Target, a bacterial heme NO-binding domain-containing protein: MKGIVFTEFLEMVEEKFGYELVDLLLCEESLASGGVYTAVGTYDHGEMVTLVTNLSQQTGLPVPELLRTYGRYMFASFTRSYRPFVERATSAFELLSSVHHYIHVEVRKLYPDAELPHFTVEQPAANHLTMRYESERRLSDFAHGLIEGCLTHFNEKATVVQKKLTSDGTVVLFDIVKD

Starting design, a 66-residue minibinder: RSSRFDFYEIYENSSLEEAKEKMKKLFKEEGFDVPSDEKFDELFEKYGKDAVFILFFIYFFYSFNF

In silico complex, binder last:
């Protein structure tokens, strides 16, 4: 997991909960990094799990809610730095569908043997998009937050529902219906 | 915070060949397997400098370990 994931997360925590909570999270002795992150560094994703779990304990907010909040924050941060790339799409559904296309077509050509996230996008109606997400259960809430951030960027209101397709949550369907 | 390896800077400030070489170098330094020159050439031929955008999505997904 790249250090930018950690630095952006801690920046969000400072904004929403304050600097003192950031300091408390970074004092966690089980962090192999010692709580020191650089954007270009590589760190174990278990340190992110530790940080989010400890934030949940300190705030009383559930981990799924914190992950969605981080997903929304991260999308907003992404668009501030990379607006021309985001704005090539004219709607949230166009952007989300283009990510699906790039992963299935272009990324697979470059990395035929890579273990990449698996998701499938279908649009059964003009106001309705479905995203089938096949990955680790804890990342679906972050992906949910990214979808919400995308909709917010385009000033689009929609209902986003996660449905577990497997009992262990390894396959999730996002059902996105515009108002 | 990531200004030295900013994908936006590469897109805006590089020629097509410069962008391709900078992206190969970035992926190597980040510990990705660098695809063959033929595969990079095909991507940049199809999309031009917009291939930087596609490579950014690869970096983003691997960074978050989706």
């Amino acid at each position: 997991m790249k250090g930018i994931v950690f630095t952006e997360f801690l920046e969000m925590v400072e904004e929403k909960f304050g600097y003192e909570l950031v300091d408390l999270l970074l004092c966690e002795e089980s962090l192999a990094s010692g709580g020191v992150y650089t954007a270009v560094g590589t760190y174990d994703h278990g340190e992110m799990v530790t940080l989010v779990t400890n934030l949940s304990q300190q705030t009383g907010l559930p981990v799924p809610e914190l992950l969605r909040t981080y997903g929304r924050y991260m999308f907003a941060s992404f668009t501030r730095s990379y607006r021309p790339f985001v704005e090539r799409a004219t709607s949230a559904f166009e952007l989300l569908s283009s990510v699906h296309h790039y992963i299935h077509v272009e990324v697979r050509k470059l990395y035929p043997d890579a273990e990449l996230p698996h998701f499938t996008v279908e649009q059964p109606a003009a106001n309705h998009l479905t995203m089938r997400y096949e990955s680790e259960r804890r990342l679906s809430d972050f992906a949910h937050g990214l979808i919400e951030g995308c909709l917010t960027h385009f000033n689009e209101k929609a209902t986003v529902v996660q449905k577990k397709l497997t009992s262990d949550g390894t396959v999730v369907l996002f059902d996105i219906v515009k108002d | 915070r990531s200004s030295r390896f900013d994908f936006y800077e590469i897109y805006e400030n590089s020629s097509l060949e410069e962008a391709k070489e900078k992206m190969k170098k970035l992926f190597k330094e980040e510990g990705f397997d660098v695809p063959s020159d033929e595969k990079f050439d095909e991507l940049f031929e199809k999309y031009g400098k917009d291939a930087v955008f596609i490579l950014f999505f690869i970096y983003f997904f691997y960074s978050f370990n989706f």

The site on the target was largely helical. Its nonpolar residues included M74, F78, F85, V99, I103, F142 and L146, accompanied by the tyrosines Y82, Y102 and Y111 and the charged K2, R88, E106 and K109. The binder laid its aromatic-rich fourth helix along this surface, flanked by its other helices. All structures and effects on binding were computed, and none was measured. Each variant was made from, and compared with, the best design so far, called the parent. Mutations always refer to the binder.

The first variant was Y8F+D50N+I58L. Y8 had rested on target P84, D50 had formed a salt bridge with target R88, and I58 had met target V107 and Y111. Predicted affinity was essentially unchanged, and the starting design remained the parent. F8 and L58 kept the same partners and N50 hydrogen-bonded to R88, so these conservative exchanges seemed to preserve the interface.

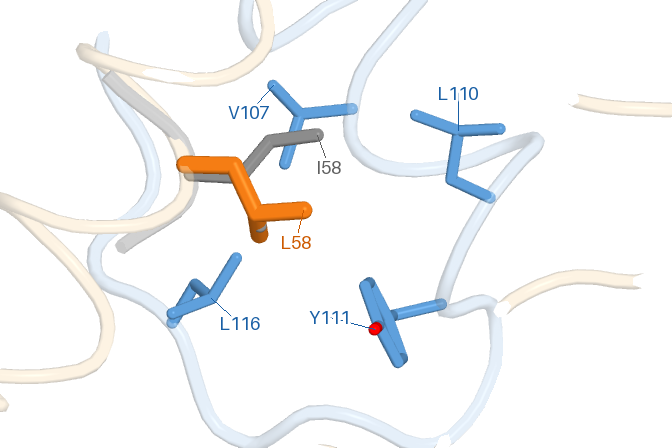
I58L beside target V107, L110, Y111 and L116, with the old side chain gray, the new one orange and target residues blue. Dashes in these pictures mark polar contacts in a single prediction; the text follows the consensus of the predictions, so the two can differ.

L43I+Y47N+Y62V altered two residues lying against target E106, of which Y47 also hydrogen-bonded to it, and Y62, which touched target L116. The variant ranked level with the parent and was set aside. I43 turned to target L110 and V62 to target Y111, while N47 had no lasting partner and binder K46 lost its salt bridge to E106. New packing may have offset the lost polar bonds.

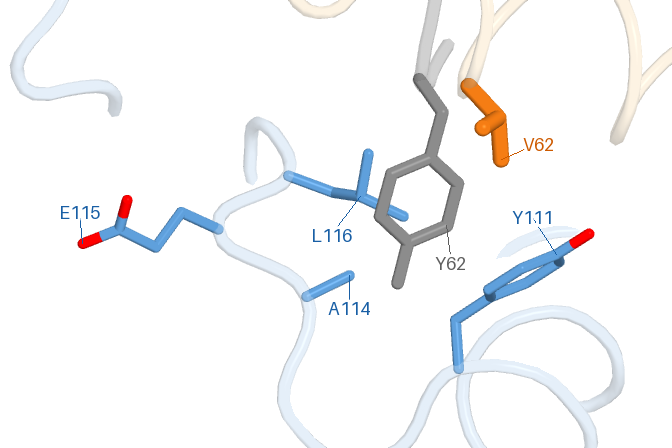
Y62V with target Y111, A114, E115 and L116.

In L43M+F56Y, the leucine beside target E106 was replaced along with a phenylalanine seated against target F78 and Y82. The predicted effect was neutral, and the parent stayed. The binder nevertheless shifted: Y56 met target I4 and hydrogen-bonded to target E8, M43 made only glancing contact, and the first helix exchanged partners. A similar ranking thus concealed a different pose.

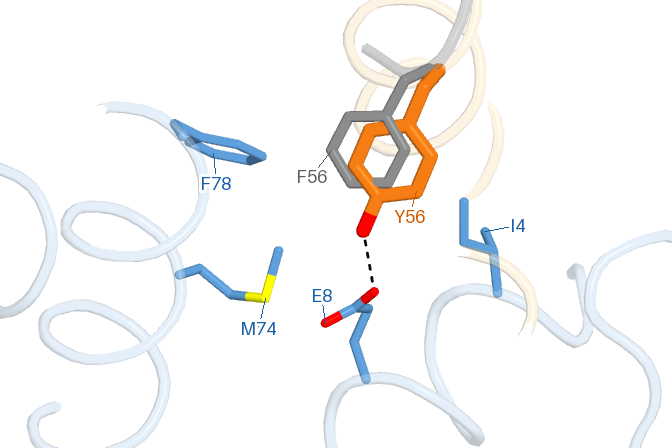
F56Y with target I4, E8, M74 and F78, the old binder laid onto the new pose.

R4F+E30N+F53N came next. R4 had no persistent partner, the backbone of E30 bonded to target K2, and F53 lay against target F85 and Y102. Predicted affinity rose, and this variant became the parent. F4 settled against target I4, M74 and F78, N30 retained the backbone bond, and N53 hydrogen-bonded to target Y82 while touching P84 and F85. Both the newly covered nonpolar patch and the polar bonding were plausible contributors, but their shares could not be separated.

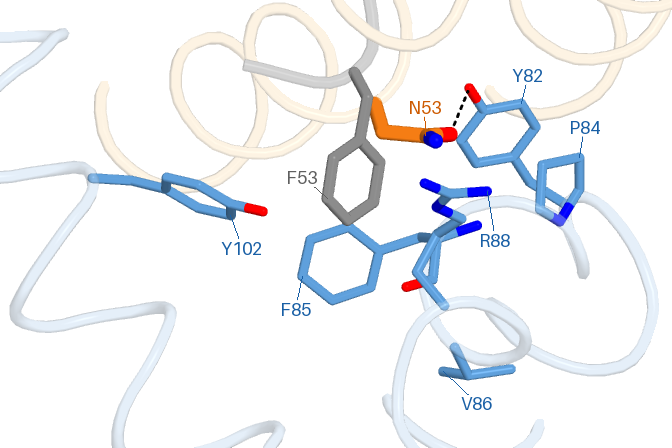
F53N among target Y82, P84, F85, V86, R88 and Y102.

The single mutation L55R replaced a leucine that only brushed target L110. The result was a large predicted loss, and the mutation was discarded. No reliable pose was obtained. So slight a contact could hardly explain this; the leucine may have supported the binder's own fold, which a long, charged side chain could disturb.

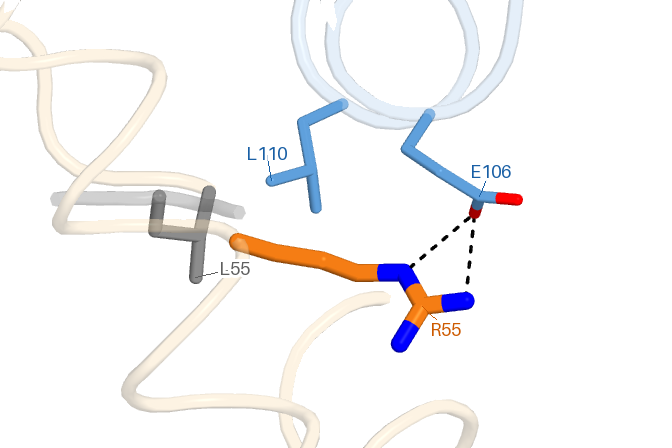
L55R near target E106 and L110.

D33E+F61L combined a loop residue, whose backbone bonded to target Y111, with a ring lying against target V99, P117 and F119. The pair was computed to be favorable and was carried forward. E33 kept the backbone bond, L61 met target I103 and L116, and binder F66 gained contacts with target F119 and Y133. The smaller leucine may have let the binder's C-terminus settle, although D33E could also have contributed.

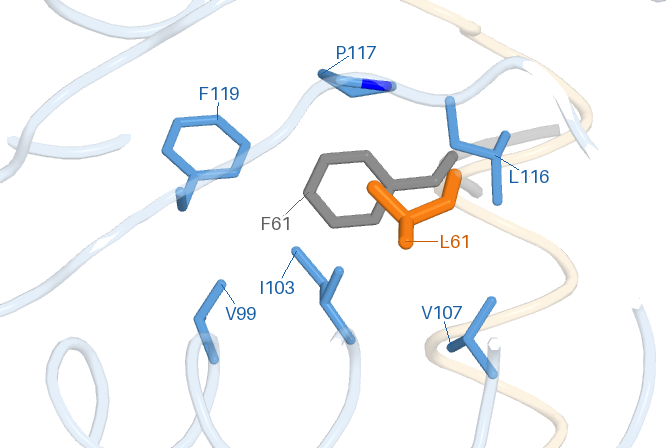
F61L among target V99, I103, V107, L116, P117 and F119.

L61E then placed a carboxylate where the leucine had met target I103 and L116. Predicted affinity fell, so leucine was retained. E61 hydrogen-bonded to target H104, but binder F57 lost target Y102 and binder N53 lost some of its packing. The new bond probably did not repay the cost of removing water from a charge in mostly nonpolar surroundings.

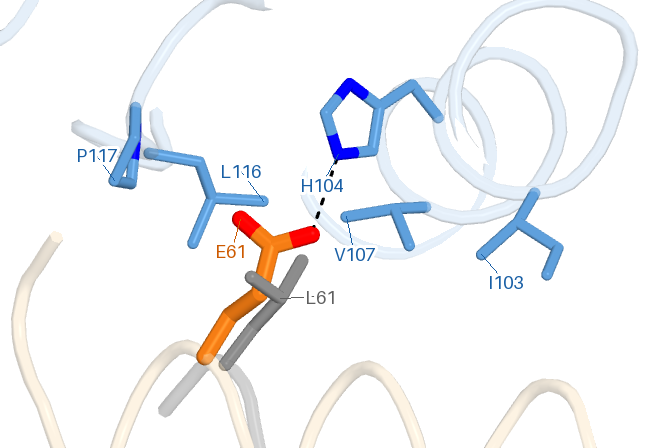
L61E with target I103, H104, V107, L116 and P117.

F7Q+F32E+V52I changed F7 and V52, both against target Y82, and F32, which lay along target K2. It ranked lower and was dropped. In a shifted pose, E32 formed a salt bridge with K2 and hydrogen bonds to target T42, but Q7 and I52 were disengaged, and binder F4 left target M74 and F78. The polar gains apparently fell short of replacing this nonpolar packing.

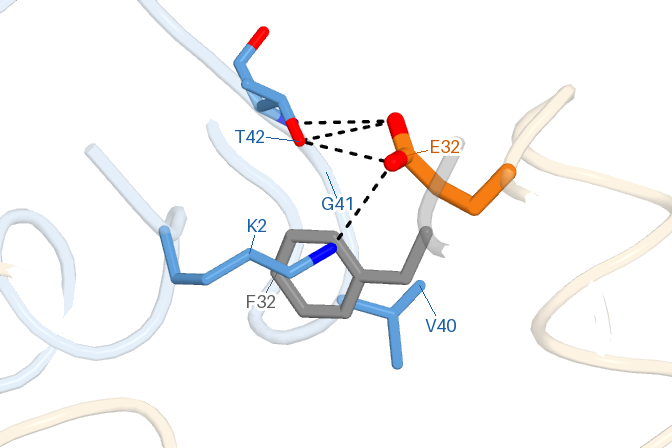
F32E with target K2, V40, G41 and T42, the old binder laid onto the new pose.

Y59Q exchanged a tyrosine that merely grazed target I4. The predicted effect was negative, and the parent was kept. Q59 found no steady partner, and binder F4 lost target M74. The direct contacts explained little, though the ring may have braced neighboring binder side chains.

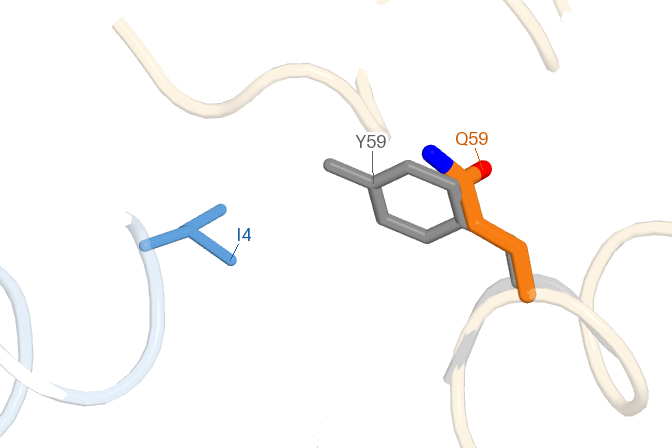
Y59Q near target I4.

N65D introduced a negative charge into the C-terminal loop, where the backbone of N65 had bonded to target R137. A predicted gain followed, making this the new parent. D65 lay against target M1 and hydrogen-bonded to its backbone, and binder L43 gained target L110, although L61 lost its earlier partners. The carboxylate probably suited the positive environment of the target's N-terminus and R137.

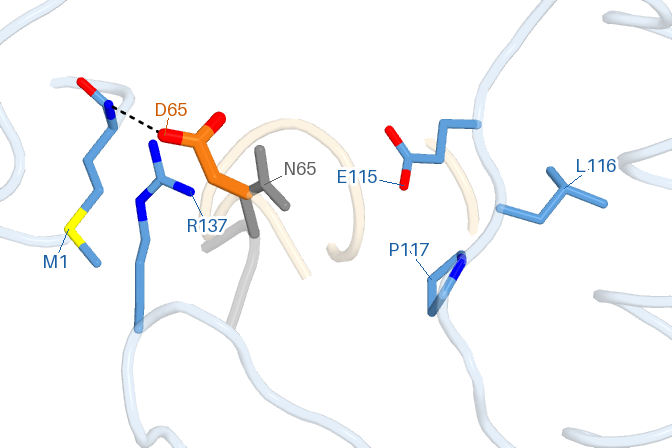
N65D with target M1, E115, L116, P117 and R137.

In Y47H+S63V, the tyrosine had hydrogen-bonded to target H101 and E106, and the serine had lain against target K2, bonded backbone to backbone. The combination was computed to be unfavorable and was not kept. H47 retained only the bond to E106, while V63 preserved the K2 contacts and added target I4. Binder F60 lost target M74 and N53 loosened its hold on target P84 and F85. A branched valine might have crowded the end of the helix, but neither mutation was tested alone.

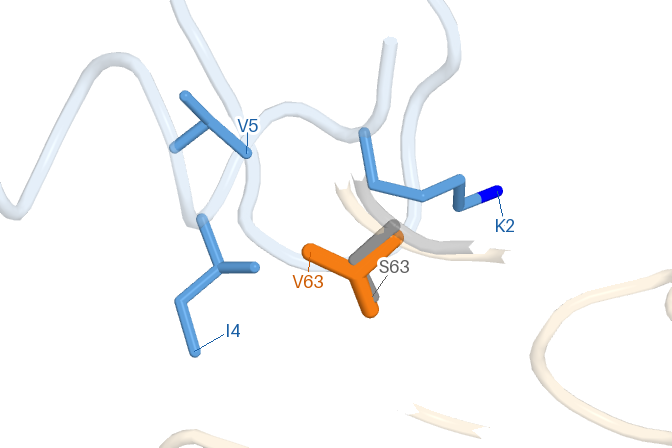
S63V beside target K2, I4 and V5.

F4R+F7E+K46E put charges in place of F4, which touched target I4, E8, M74, F78 and S81, and F7, which touched target Y82. It also reversed the charge of K46, the salt-bridge partner of target E106. Predicted affinity fell steeply, and the variant was abandoned. The complex could not be modelled with confidence. Removing both rings from their largely nonpolar seats was the likeliest cause.

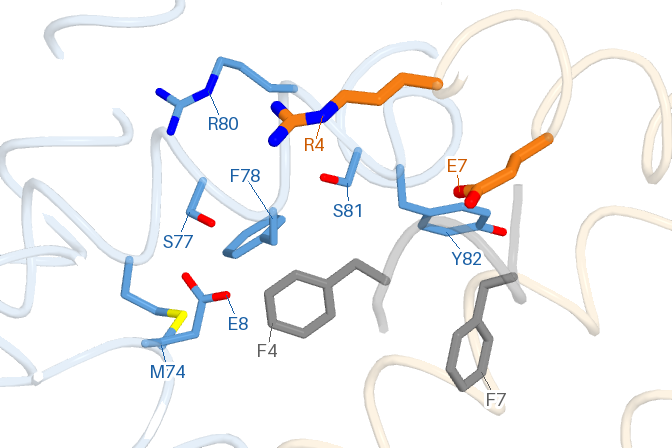
F4R and F7E with target E8, M74, S77, F78, R80, S81 and Y82, the variant laid onto the earlier design's pose.

F4Y+F57A+D65W involved the same F4, the aspartate at target M1, and F57, which nestled among target F85, V99, Y102, I103 and V107. This variant ranked far below the parent, which stood. Y4 still met target I4, M74 and F78, and W65 moved to target P117 and L139, but A57 scarcely reached F85. The vacated hydrophobic pocket was the main suspect, perhaps compounded by the loss of the aspartate.

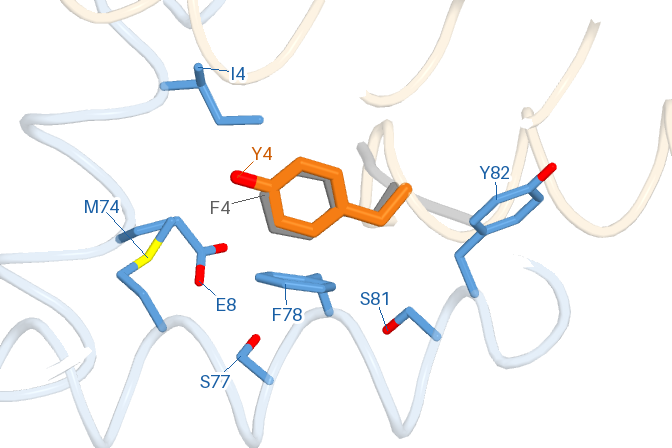
F4Y with target I4, E8, M74, S77, F78, S81 and Y82.

Y8G+N53E+Y59F acted on Y8, against target Y82 and P84; on N53, hydrogen-bonded to target Y82 and the backbone of F85; and on Y59, marginally beside target I4. The predicted effect was strongly negative, and none was adopted. G8 made only a backbone bond to target S81, and F59 was disengaged. E53 paired with target R88 and bonded to Y102, but gave up the asparagine's hydrogen bonds. Glycine both removed a ring and may have weakened the first helix, costs that a new salt bridge would not necessarily cover.

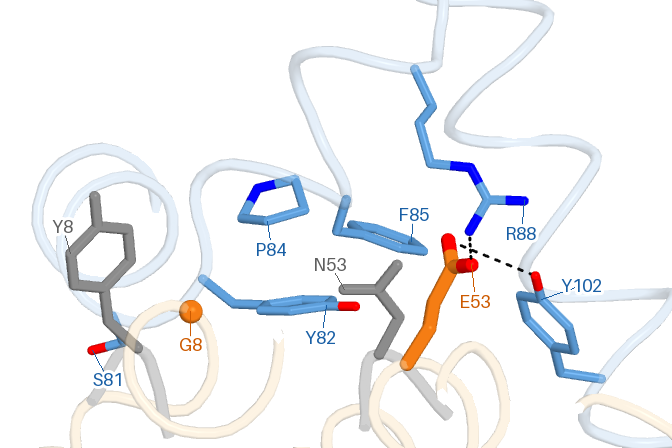
N53E and Y8G with target S81, Y82, P84, F85, R88 and Y102.

S3Y+N53L+F64V replaced that asparagine again, together with S3, at the fringe of target I4, and F64, set among target V5, Y70, M74 and F142. Here the predicted loss was large, and the parent was retained. Y3 reached target I4, T7 and A39. However, L53 could make no side-chain hydrogen bonds, and V64 no longer reached target Y70 or M74. Either deficit could have outweighed the added peripheral contact.

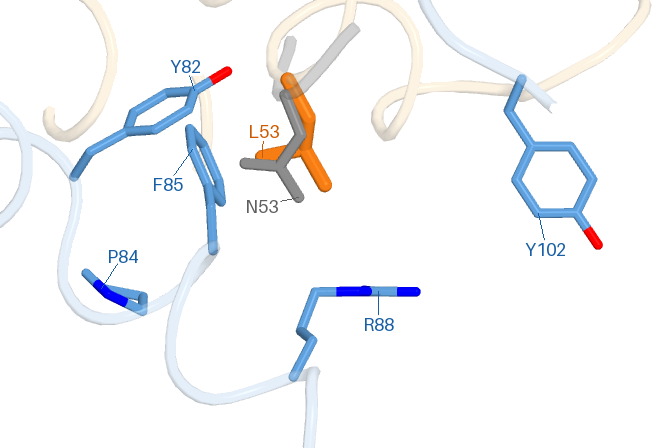
N53L with target Y82, P84, F85, R88 and Y102.

K46E+Y47H+Y62K altered K46, paired with target E106 but close to the like charge of target K109; Y47, bonded to target H101 and E106; and Y62, against target Y111. It ranked higher and became the parent. E46 reversed the arrangement, pairing with K109 while lying near E106. H47 bonded to E106, and K62 stayed against Y111. Binder D65 gained a salt bridge to target R137, while binder D50 lost its own to target R88. These exchanges did not single out a cause, but they suggested that the earlier losses involving K46E and Y47H owed more to the accompanying mutations.

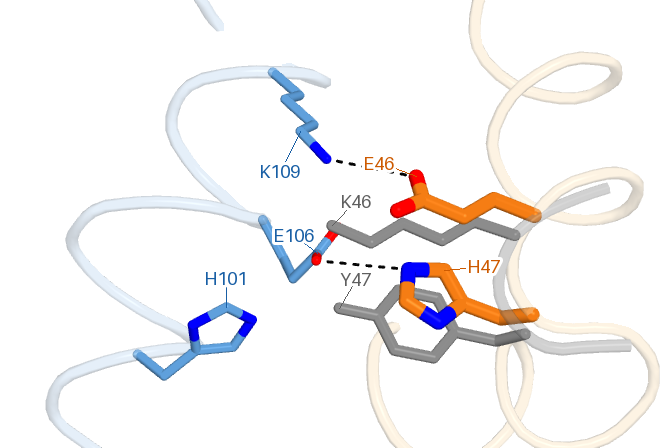
K46E and Y47H with target H101, E106 and K109.

V52I, now on its own, enlarged a side chain touching target Y82. Predicted affinity held steady, and valine was kept. I52 made the same contact, which suggested that the loss with F7Q+F32E+V52I had arisen mainly from the other two mutations.

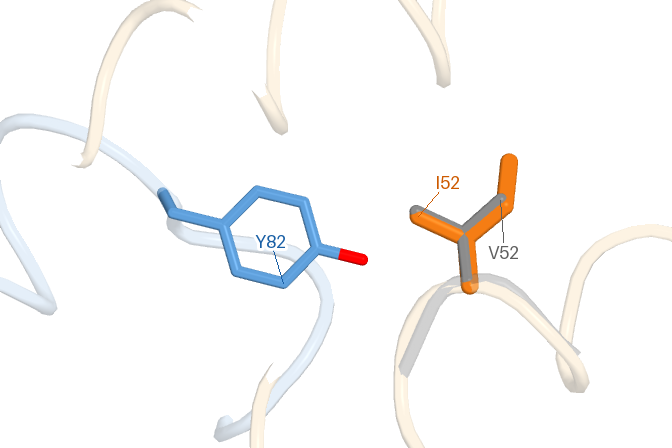
V52I beside target Y82.

F5A+Y8N+E29D changed Y8, against target Y82 and P84, and two outlying residues, F5 near target S81 and E29 near target V40. The predicted effect was negligible, leaving the parent in place. A5 and D29 remained marginal, and N8 kept contact with Y82. A ring at position 8 therefore seemed dispensable, at least in this combination.

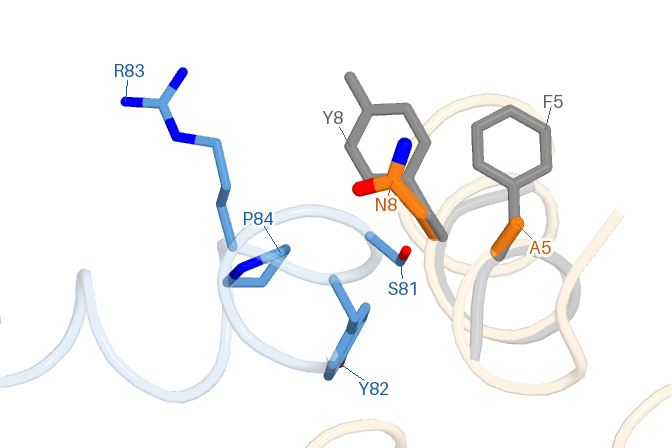
Y8N and F5A with target S81, Y82, R83 and P84.

The best design carried R4F+E30N+D33E+K46E+Y47H+F53N+F61L+Y62K+N65D. It ranked far above the start, with a confidently predicted interface, and had this sequence: RSSFFDFYEIYENSSLEEAKEKMKKLFKENGFEVPSDEKFDELFEEHGKDAVNILFFIYFLKSFDF

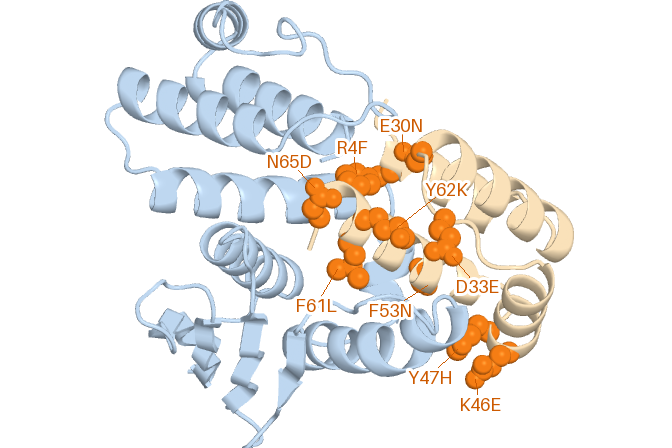
The final complex, with the target pale blue, the binder pale orange and side chains differing from the start as orange spheres.

Overall, the predictions favored a hydrophobic center carried by the binder's fourth helix: F57 among target F85, V99, Y102, I103 and V107, F56 and F60 against target F78, and F64 against target Y70, M74 and F142. The first helix extended it, with F4 at target I4, M74 and F78, and F7 at target Y82. Around this center, they favored an asparagine at binder position 53, able to hydrogen-bond to target Y82 and the F85 backbone, and an aspartate at 65 near target M1 and R137. They also favored leucine over glutamate at 61, and a small serine at 63 beside target K2. Binder E46 and H47 suited target K109 and E106, although most of these preferences rested on combined mutations.

The predictions disfavored shrinking the central rings, placing charges at binder positions 4, 7, 55 or 61, and putting glycine at position 8. They also favored keeping L55 and Y59, little as these touched the target. New polar bonds generally did not rescue predicted affinity when nonpolar packing was lost.